Reshaping a minibinder against an ImmA/IrrE family metallo-endopeptidase

An isoleucine, greasy and branched, sits between an arginine and a lysine in the last helix of our target, an ImmA/IrrE family metallo-endopeptidase from Alphaproteobacteria. We approach this protein with a 64-residue minibinder.

Target sequence: MIIPSKFIPIIDKYTAEAPVNLGGLASELGLEVYQSTLEPKISGLIEPSNTAPSGFLIKLNRHDPIVRQRFTLAHEIAHFLLHRFDIGRGVVDDTLYRSNLSDRKEVEANKLAARLIMPMRKIREEMSQLEHLTEDQIVEHLAKKFKVSQEAMRIKIGL

Starting binder: QRVLTREERIEEALEAARARMAKAGVSPKARARFLRIFRKIKKKNPREIDPYFLDFFVSELAPR

Predicted complex (target, then binder):
Amino acid sequence: MIIPSKFIPIIDKYTAEAPVNLGGLASELGLEVYQSTLEPKISGLIEPSNTAPSGFLIKLNRHDPIVRQRFTLAHEIAHFLLHRFDIGRGVVDDTLYRSNLSDRKEVEANKLAARLIMPMRKIREEMSQLEHLTEDQIVEHLAKKFKVSQEAMRIKIGL
Amino acid sequence: QRVLTREERIEEALEAARARMAKAGVSPKARARFLRIFRKIKKKNPREIDPYFLDFFVSELAPR
């Protein structure tokens, strides 16, 4: 899983603060982001754009909860960073091969999305101030600080 | 077509997550850790389990 080196300074800038400004990160990467009405089972998508400086735009389902929309944005940014040369490409007559590749790419995107929205360096910095709290209190504080669900934060930090 | 109870939907999501963890090569130790964390979540706030985030959890535990 390799991120182009030109994007690393931009990612580092935005992941140094909590909550991570994913809209700002997307903008500095040259992505346009829209909140749209999408099919109920579609949380978001990334597609080619004639107007975005990066050549891509992201749509988020505006009917999803905000905590889900934030993770979806991180997920689509991850696809841009890792898989942008596959966006908009048709794959014909290779259903099994394409299906297995898509599953792997979704895992890669989810791993990177988690790193973007819940950067461990910033989490550890915040946790240094929470040593006196219970596990539940730590999860609640961090979830609020990073604007993610308590479920996602528990999974991220193993508590 | 029967409407699943909330508990049945949670158990169905758990089975799907276990299957995905096995397919992704998540170790038995990591799967046991998942069950411990998931039980904590279910015990405290059963309604906070969002199936959307199960894919995130499986992906975090998958080997690099």

Every structure here is computed, and every verdict on binding comes from those models, not from measurement. Each trial mutates the parent, meaning the best design so far. Mutations always refer to the binder, and the target's residues are marked as such.

Trial 1. We begin with p.Tyr52Trp, in helix 3. The starting design has no reliable docked position, so the tyrosine has no known partners. When you put this mutation into the binder, predicted affinity holds about level. The variant is equally hard to place, so a larger ring alone does not settle the complex. The parent stays.

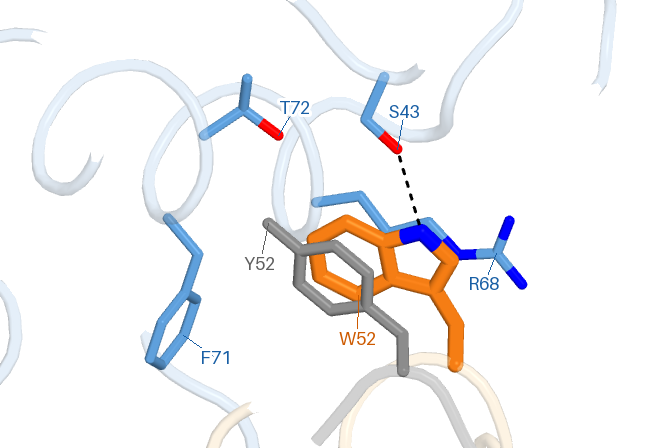
The p.Tyr52Trp site near target Arg68 and Phe71, with the old side chain gray, the new one orange and target residues blue. Each close-up shows one of several predicted models, with close polar atoms joined by dashes; the discussion ignores those that don't recur across predictions.

Trial 2. Next, p.Phe57Ala trims another helix 3 ring, again without known contacts, to a methyl group. Following this mutation, the target is predicted to be bound better than by the parent. A credible complex appears, with Ala57 against target Ile155. The phenylalanine probably took up room the helix needs to seat itself. This variant becomes the parent.

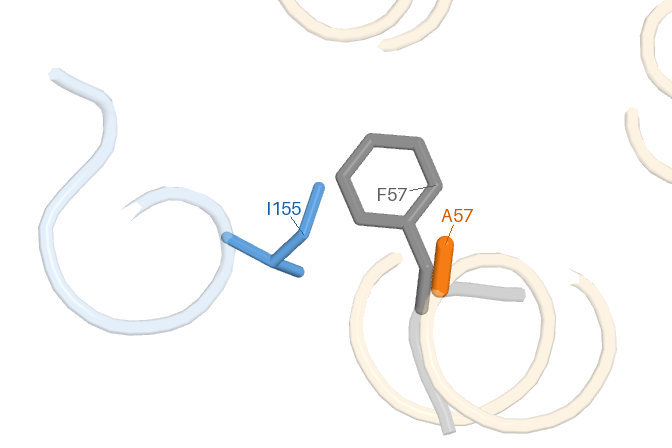
The p.Phe57Ala site beside target Ile155.

Trial 3. Consider p.Lys40Arg + p.Ala62Ile. Lys40, in helix 2, forms a salt bridge with target Glu135 and a hydrogen bond to the backbone of target Leu159, close to the like charge of target Arg154. The backbone of loop residue Ala62 hydrogen-bonds to target Lys111. As a result of the pair, modelled affinity is neither clearly gained nor lost. Arg40 bridges to target Asp136 instead, while Ile62 keeps the backbone bond and adds packing on target Val107. Binder Phe56, however, leaves target Ala114 and Met118. Gains and losses seem to cancel, and the parent stays.

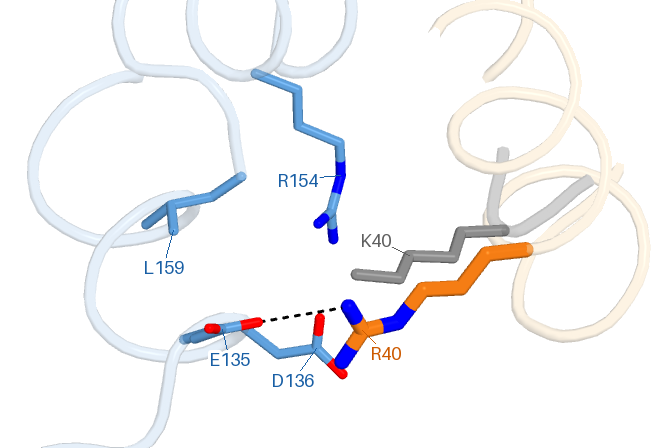
The p.Lys40Arg site with target Glu135, Asp136, Arg154 and Leu159.

Trial 4. In p.Lys40Arg + p.Leu61Ile, the lysine that pairs with target Glu135 changes alongside a helix 3 leucine with no lasting target contact. With these in the binder, predicted affinity falls sharply, and no dependable complex forms. Arginine was tolerated in trial 3, so suspicion falls on Ile61, whose branch near the backbone suits a helix less well, but it is not tested alone.

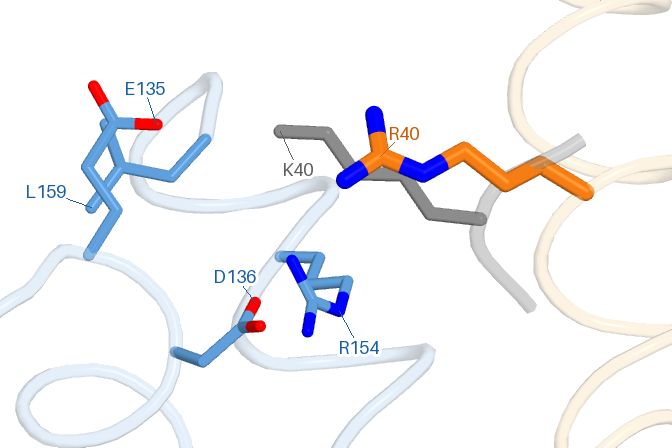
The p.Lys40Arg site among target Glu135, Asp136, Arg154 and Leu159.

Trial 5. The mutation p.Phe56Trp enlarges a helix 3 ring that nestles among target Phe71, Ala114, Met118, Ala152 and Ile155. Following it, the target is expected to be bound far worse than by the parent. The model can no longer place the binder with confidence. This hydrophobic pocket apparently fits one ring but cannot take the fused pair of tryptophan.

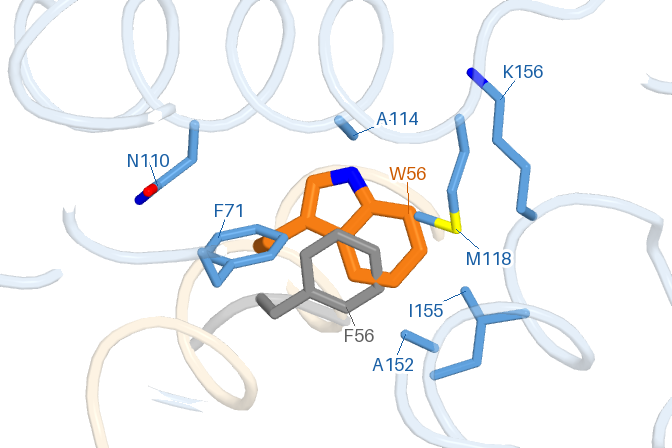
The p.Phe56Trp site with target Phe71, Ala114, Met118, Ala152 and Ile155.

Trial 6. Now take p.Asp50Tyr + p.Ala57Trp. Asp50, in the loop before helix 3, forms a salt bridge with target Arg68, and Ala57 rests on target Ile155. As a result of these mutations, much predicted affinity is lost, along with any well-defined docking. Restoring bulk at 57 plausibly undoes the benefit of trial 2, though removing the acid may also count.

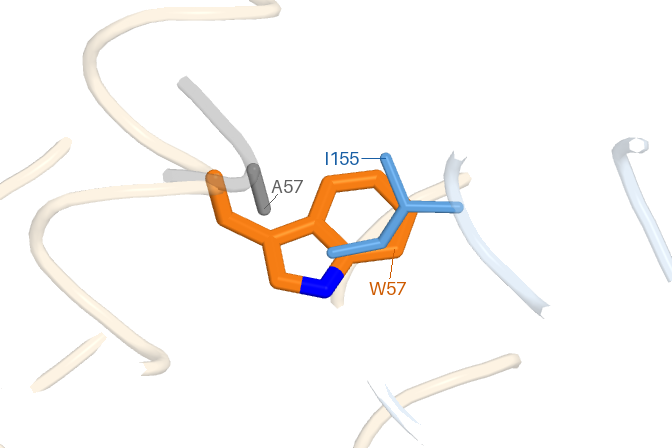
The p.Ala57Trp site next to target Ile155.

Trial 7. In p.Phe34Met + p.Tyr52Phe, a helix 2 ring touching target Ile155 becomes a flexible chain, and a helix 3 ring touching target Phe71 sheds its hydroxyl. When you put both into the binder, predicted affinity rises. Met34 keeps the Ile155 contact, and Phe52 lies against target Arg68 as well as Phe71. Binder Ile41 shifts from target Arg154 to Ile155, while Ala57 eases away. The nonpolar surfaces may fit more snugly, but the credit cannot be divided. Both mutations are carried forward.

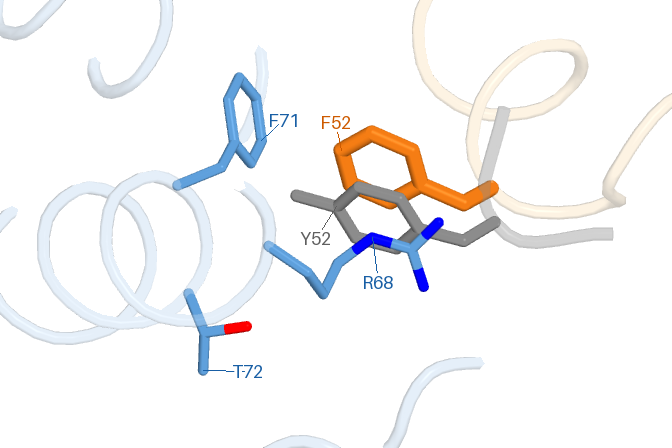
The p.Tyr52Phe site with target Arg68, Phe71 and Thr72.

Trial 8. Next comes p.Phe53His + p.Ala62Ile + p.Arg64Asp. Phe53, in helix 3, covers target Ser149, Glu151, Ala152 and Ile155. Ala62 has its backbone bond to target Lys111, and terminal Arg64 only grazes target Met1. Following these mutations, the target is predicted to be bound worse. His53 reaches target Phe71 but loses Ser149 and Ile155. Ile62 adds target Val107, and Asp64 forms a salt bridge with target Lys111. These additions at the tail perhaps cannot repay a smaller, more polar ring in the hydrophobic center.

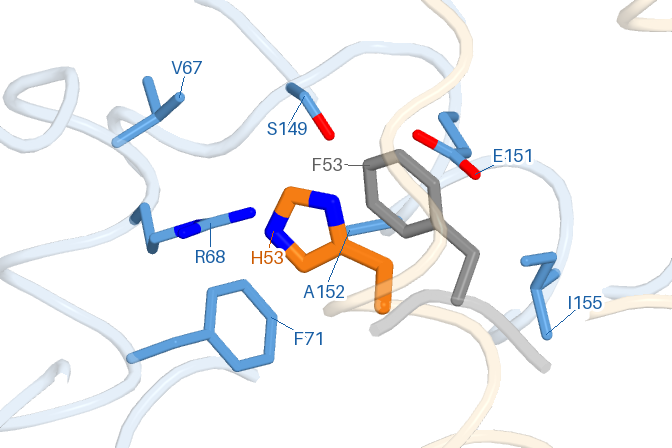
The p.Phe53His site with target Phe71, Ser149, Glu151, Ala152 and Ile155.

Trial 9. The pair p.Asp55Ala + p.Phe56Tyr alters neighbors in helix 3, one brushing target Asn110 and the other filling the pocket by target Phe71 and Met118. As a result, computed affinity is lost. Both new residues keep the old partners, but binder Ile37 and Ile41 slip off target Ile155. A hydroxyl is costly to bury without a hydrogen-bonding partner and may nudge the helices, although Ala55 could share the blame.

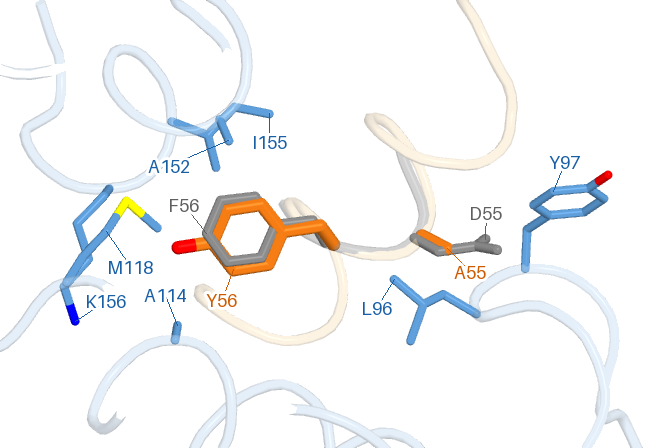
The p.Asp55Ala + p.Phe56Tyr sites with target Tyr97, Ala114, Met118 and Ile155.

Trial 10. With p.Arg33Glu we reverse a helix 2 charge that has no persistent target contact. Once it is in the binder, predicted affinity falls. Glu33 finds no partner either, and binder Arg36 gains a hydrogen bond to the backbone of target Gly158. The contacts do not explain the decline.

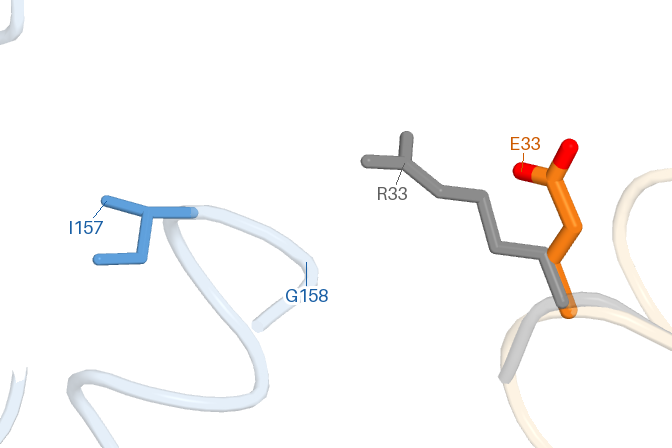
The p.Arg33Glu site near target Ile157 and Gly158.

Trial 11. Three packing residues change in p.Met34Leu + p.Ile41Glu + p.Phe52Leu. Met34 touches target Ile155, Ile41 touches target Glu151 and Ile155, and Phe52 touches target Arg68 and Phe71. Following these mutations, the target is expected to be bound far worse, with no trustworthy arrangement of the two chains. Glu41 would bring an acid against both a greasy side chain and another acid, a likely penalty, though either leucine may contribute.

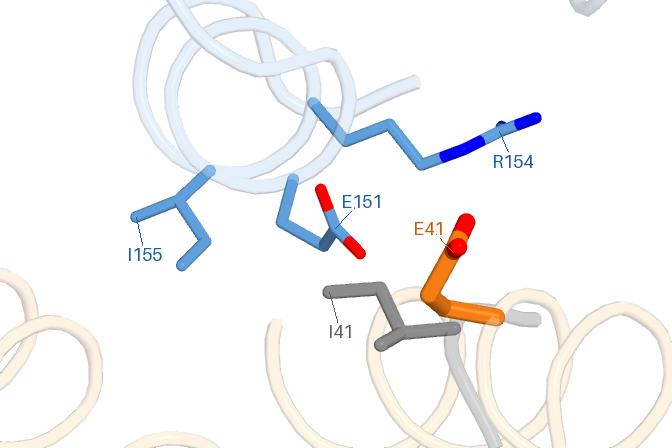
The p.Ile41Glu site with target Glu151, Arg154 and Ile155.

Trial 12. In p.Lys23Arg + p.Ile49Asp + p.Glu60Gln, neither Lys23 in helix 1 nor Ile49 in the loop has a regular target partner, while Glu60 in helix 3 forms a salt bridge with target Lys156. As a result of the three, predicted affinity is gained. Arg23 and Asp49 remain free of the target. Gln60 hydrogen-bonds to the backbone of target Asn110, and binder Ser59 loses its own bond to that residue. An amide can donate a hydrogen bond where a carboxylate cannot, which may help, but the other two could act indirectly. All three enter the parent.

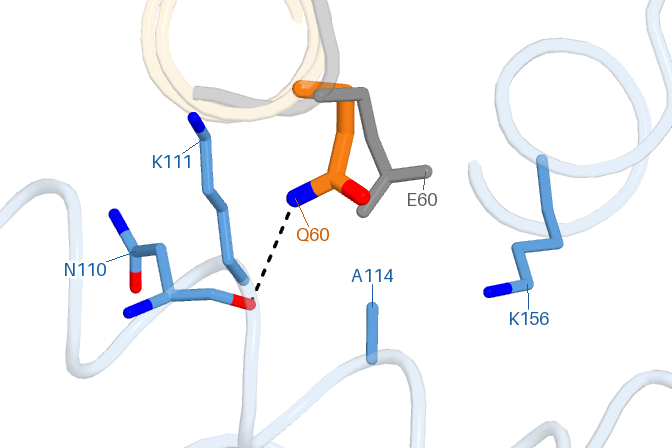
The p.Glu60Gln site with target Asn110, Lys111 and Lys156.

Trial 13. Consider p.Ile37Leu + p.Asp50Tyr. Ile37, in helix 2, spans target Arg154, Ile155, Gly158 and Leu159, and Asp50 pairs with target Arg68. When you put these mutations into the binder, modelled affinity falls. Leu37 retains only Arg154 and Ile155, and binder Lys40 loses its links to target Glu135 and Leu159. Tyr50 finds no partner, though binder Asp49 takes over the salt bridge. With that charge pair replaced, a poorer fit of helix 2 is a reasonable suspect.

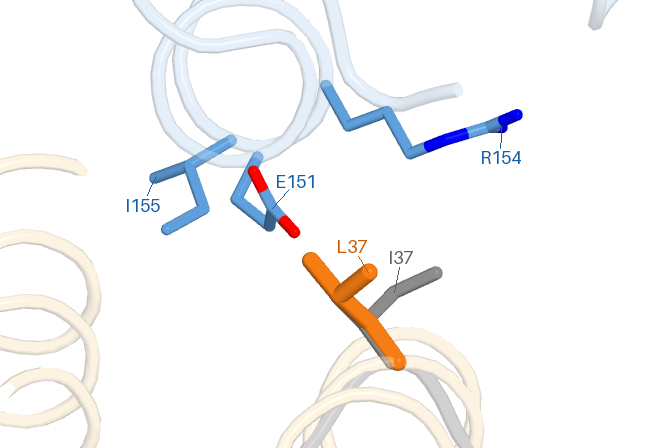
The p.Ile37Leu site with target Glu151, Arg154 and Ile155.

Trial 14. The mutation p.Arg20Thr shortens a helix 1 residue that just skims target Leu101. Following it, the target is predicted to be bound far worse, and the docking becomes uncertain. So light a contact does not account for this. Threonine branches near the backbone and may unsettle the binder's own helix.

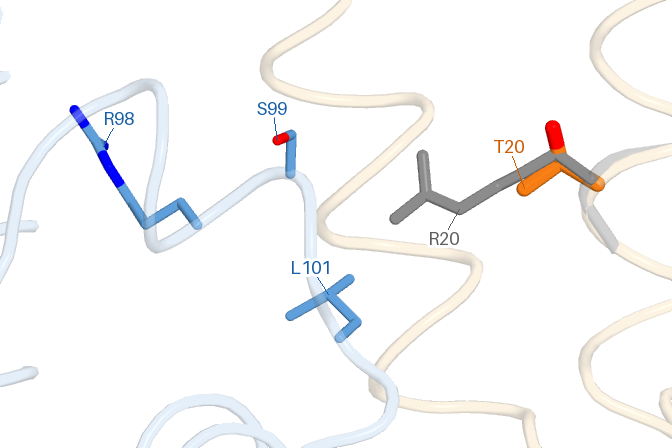
The p.Arg20Thr site near target Arg98, Ser99 and Leu101.

Trial 15. Next is p.Phe52Leu + p.Gln60Arg + p.Arg64Leu. Phe52 leans on target Arg68 and Phe71, while Gln60 and Arg64 hydrogen-bond to the target backbone at Asn110 and Ser102, respectively. As a result of these changes, a great deal of predicted affinity is lost, and no convincing complex remains. Leu52 lacks a flat ring, Arg60 would sit near target lysines, and the Leu64 side chain cannot hydrogen-bond. Any of these could be responsible.

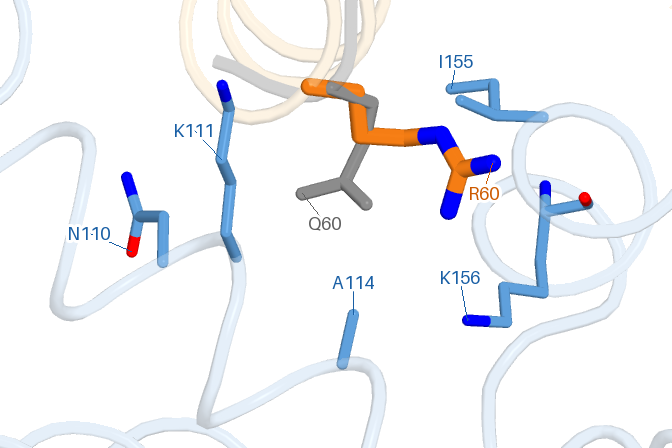
The p.Gln60Arg site with target Asn110, Lys111 and Lys156.

Trial 16. In p.Met34Val + p.Phe53His, both old residues touch target Ile155, and Phe53 also contacts target Glu151. With the pair in the binder, predicted affinity falls steeply, and the binder has no secure placement. Both mutations probably thin the nonpolar cover over Ile155. His53 also featured in the setback of trial 8, but is never tested alone.

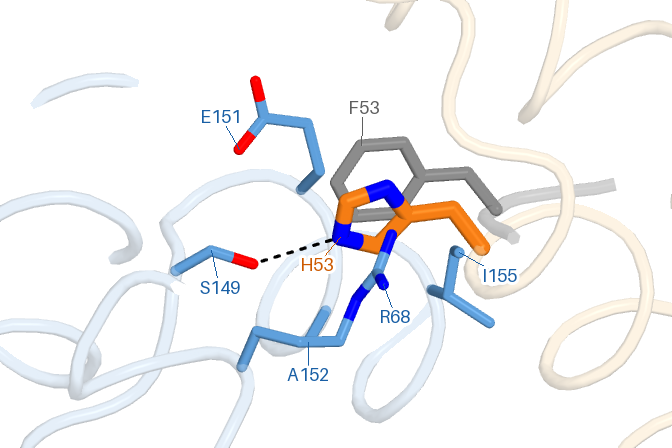
The p.Phe53His site with target Glu151, Ala152 and Ile155.

Trial 17. Now take p.Phe38Asp + p.Lys40Phe + p.Ala57Leu. Phe38, in helix 2, presses on target Ile155, Lys40 holds target Glu135 and Leu159, and Ala57 lies at the fringe of Ile155. Following these mutations, the target is expected to be bound far worse, without a reliable docking. The variant puts charge on a greasy patch, removes a salt bridge and adds bulk at 57, so no single cause can be picked out.

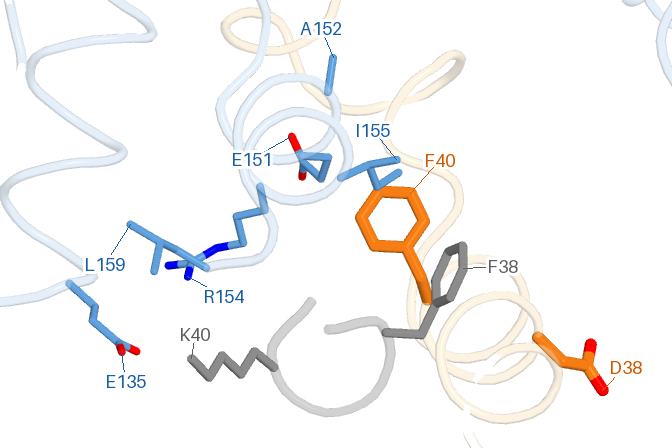
The p.Phe38Asp + p.Lys40Phe sites with target Glu135, Arg154, Ile155 and Leu159.

Trial 18. The pair p.Arg20Ile + p.Asp55Ala changes two residues by target Leu101, which Arg20 grazes and Asp55 now rests against. As a result, computed affinity drops heavily, and the complex is no longer well defined. Isoleucine branches like the threonine of trial 14, so losing Arg20 may be enough, though Ala55 is not cleared.

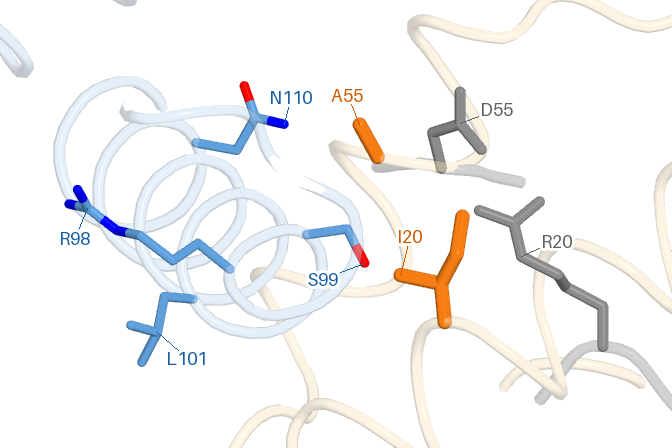
The p.Arg20Ile + p.Asp55Ala sites near target Arg98, Leu101 and Asn110.

Trial 19. With p.Arg33Tyr, a ring replaces the helix 2 arginine, which in this parent lightly touches target Gly158. When you put it into the binder, predicted affinity falls a long way, and the model cannot settle on a complex. The contacts offer little explanation. Since glutamate also fared worse here, the positive charge may matter near the target's C-terminus.

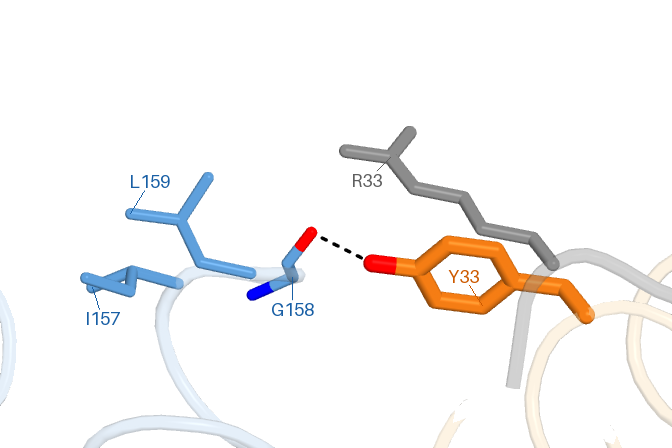
The p.Arg33Tyr site near target Ile157, Gly158 and Leu159.

The best design is the parent from trial 12, carrying p.Lys23Arg + p.Phe34Met + p.Ile49Asp + p.Tyr52Phe + p.Phe57Ala + p.Glu60Gln. It docks confidently in the model and is predicted to bind far better than the start.

Final binder: QRVLTREERIEEALEAARARMARAGVSPKARARMLRIFRKIKKKNPREDDPFFLDFAVSQLAPR

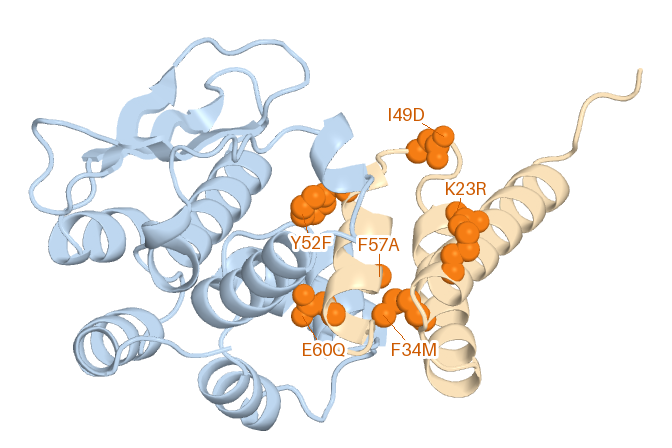
The final complex, with the target pale blue, the binder pale orange and side chains that differ from the start as orange spheres.

For this target, the predictions favor nonpolar cover around its Ile155, supplied by binder Met34, Ile37, Phe38, Ile41, Phe53 and Phe56. Phenylalanine suits the pocket at 56 and also position 52, against target Arg68 and Phe71, while 57 does best small. At the rim, the favored design pairs Lys40, Lys44 and Asp50 with target Glu135, Asp136 and Arg68, respectively, and offers Gln60 and Arg64 to the target backbone.

The models argue against tryptophan at 56 and bulk at 57 and, less directly, against polar or charged groups in the hydrophobic center. They also favor keeping Arg20 and Arg33, even though both make little contact with the target.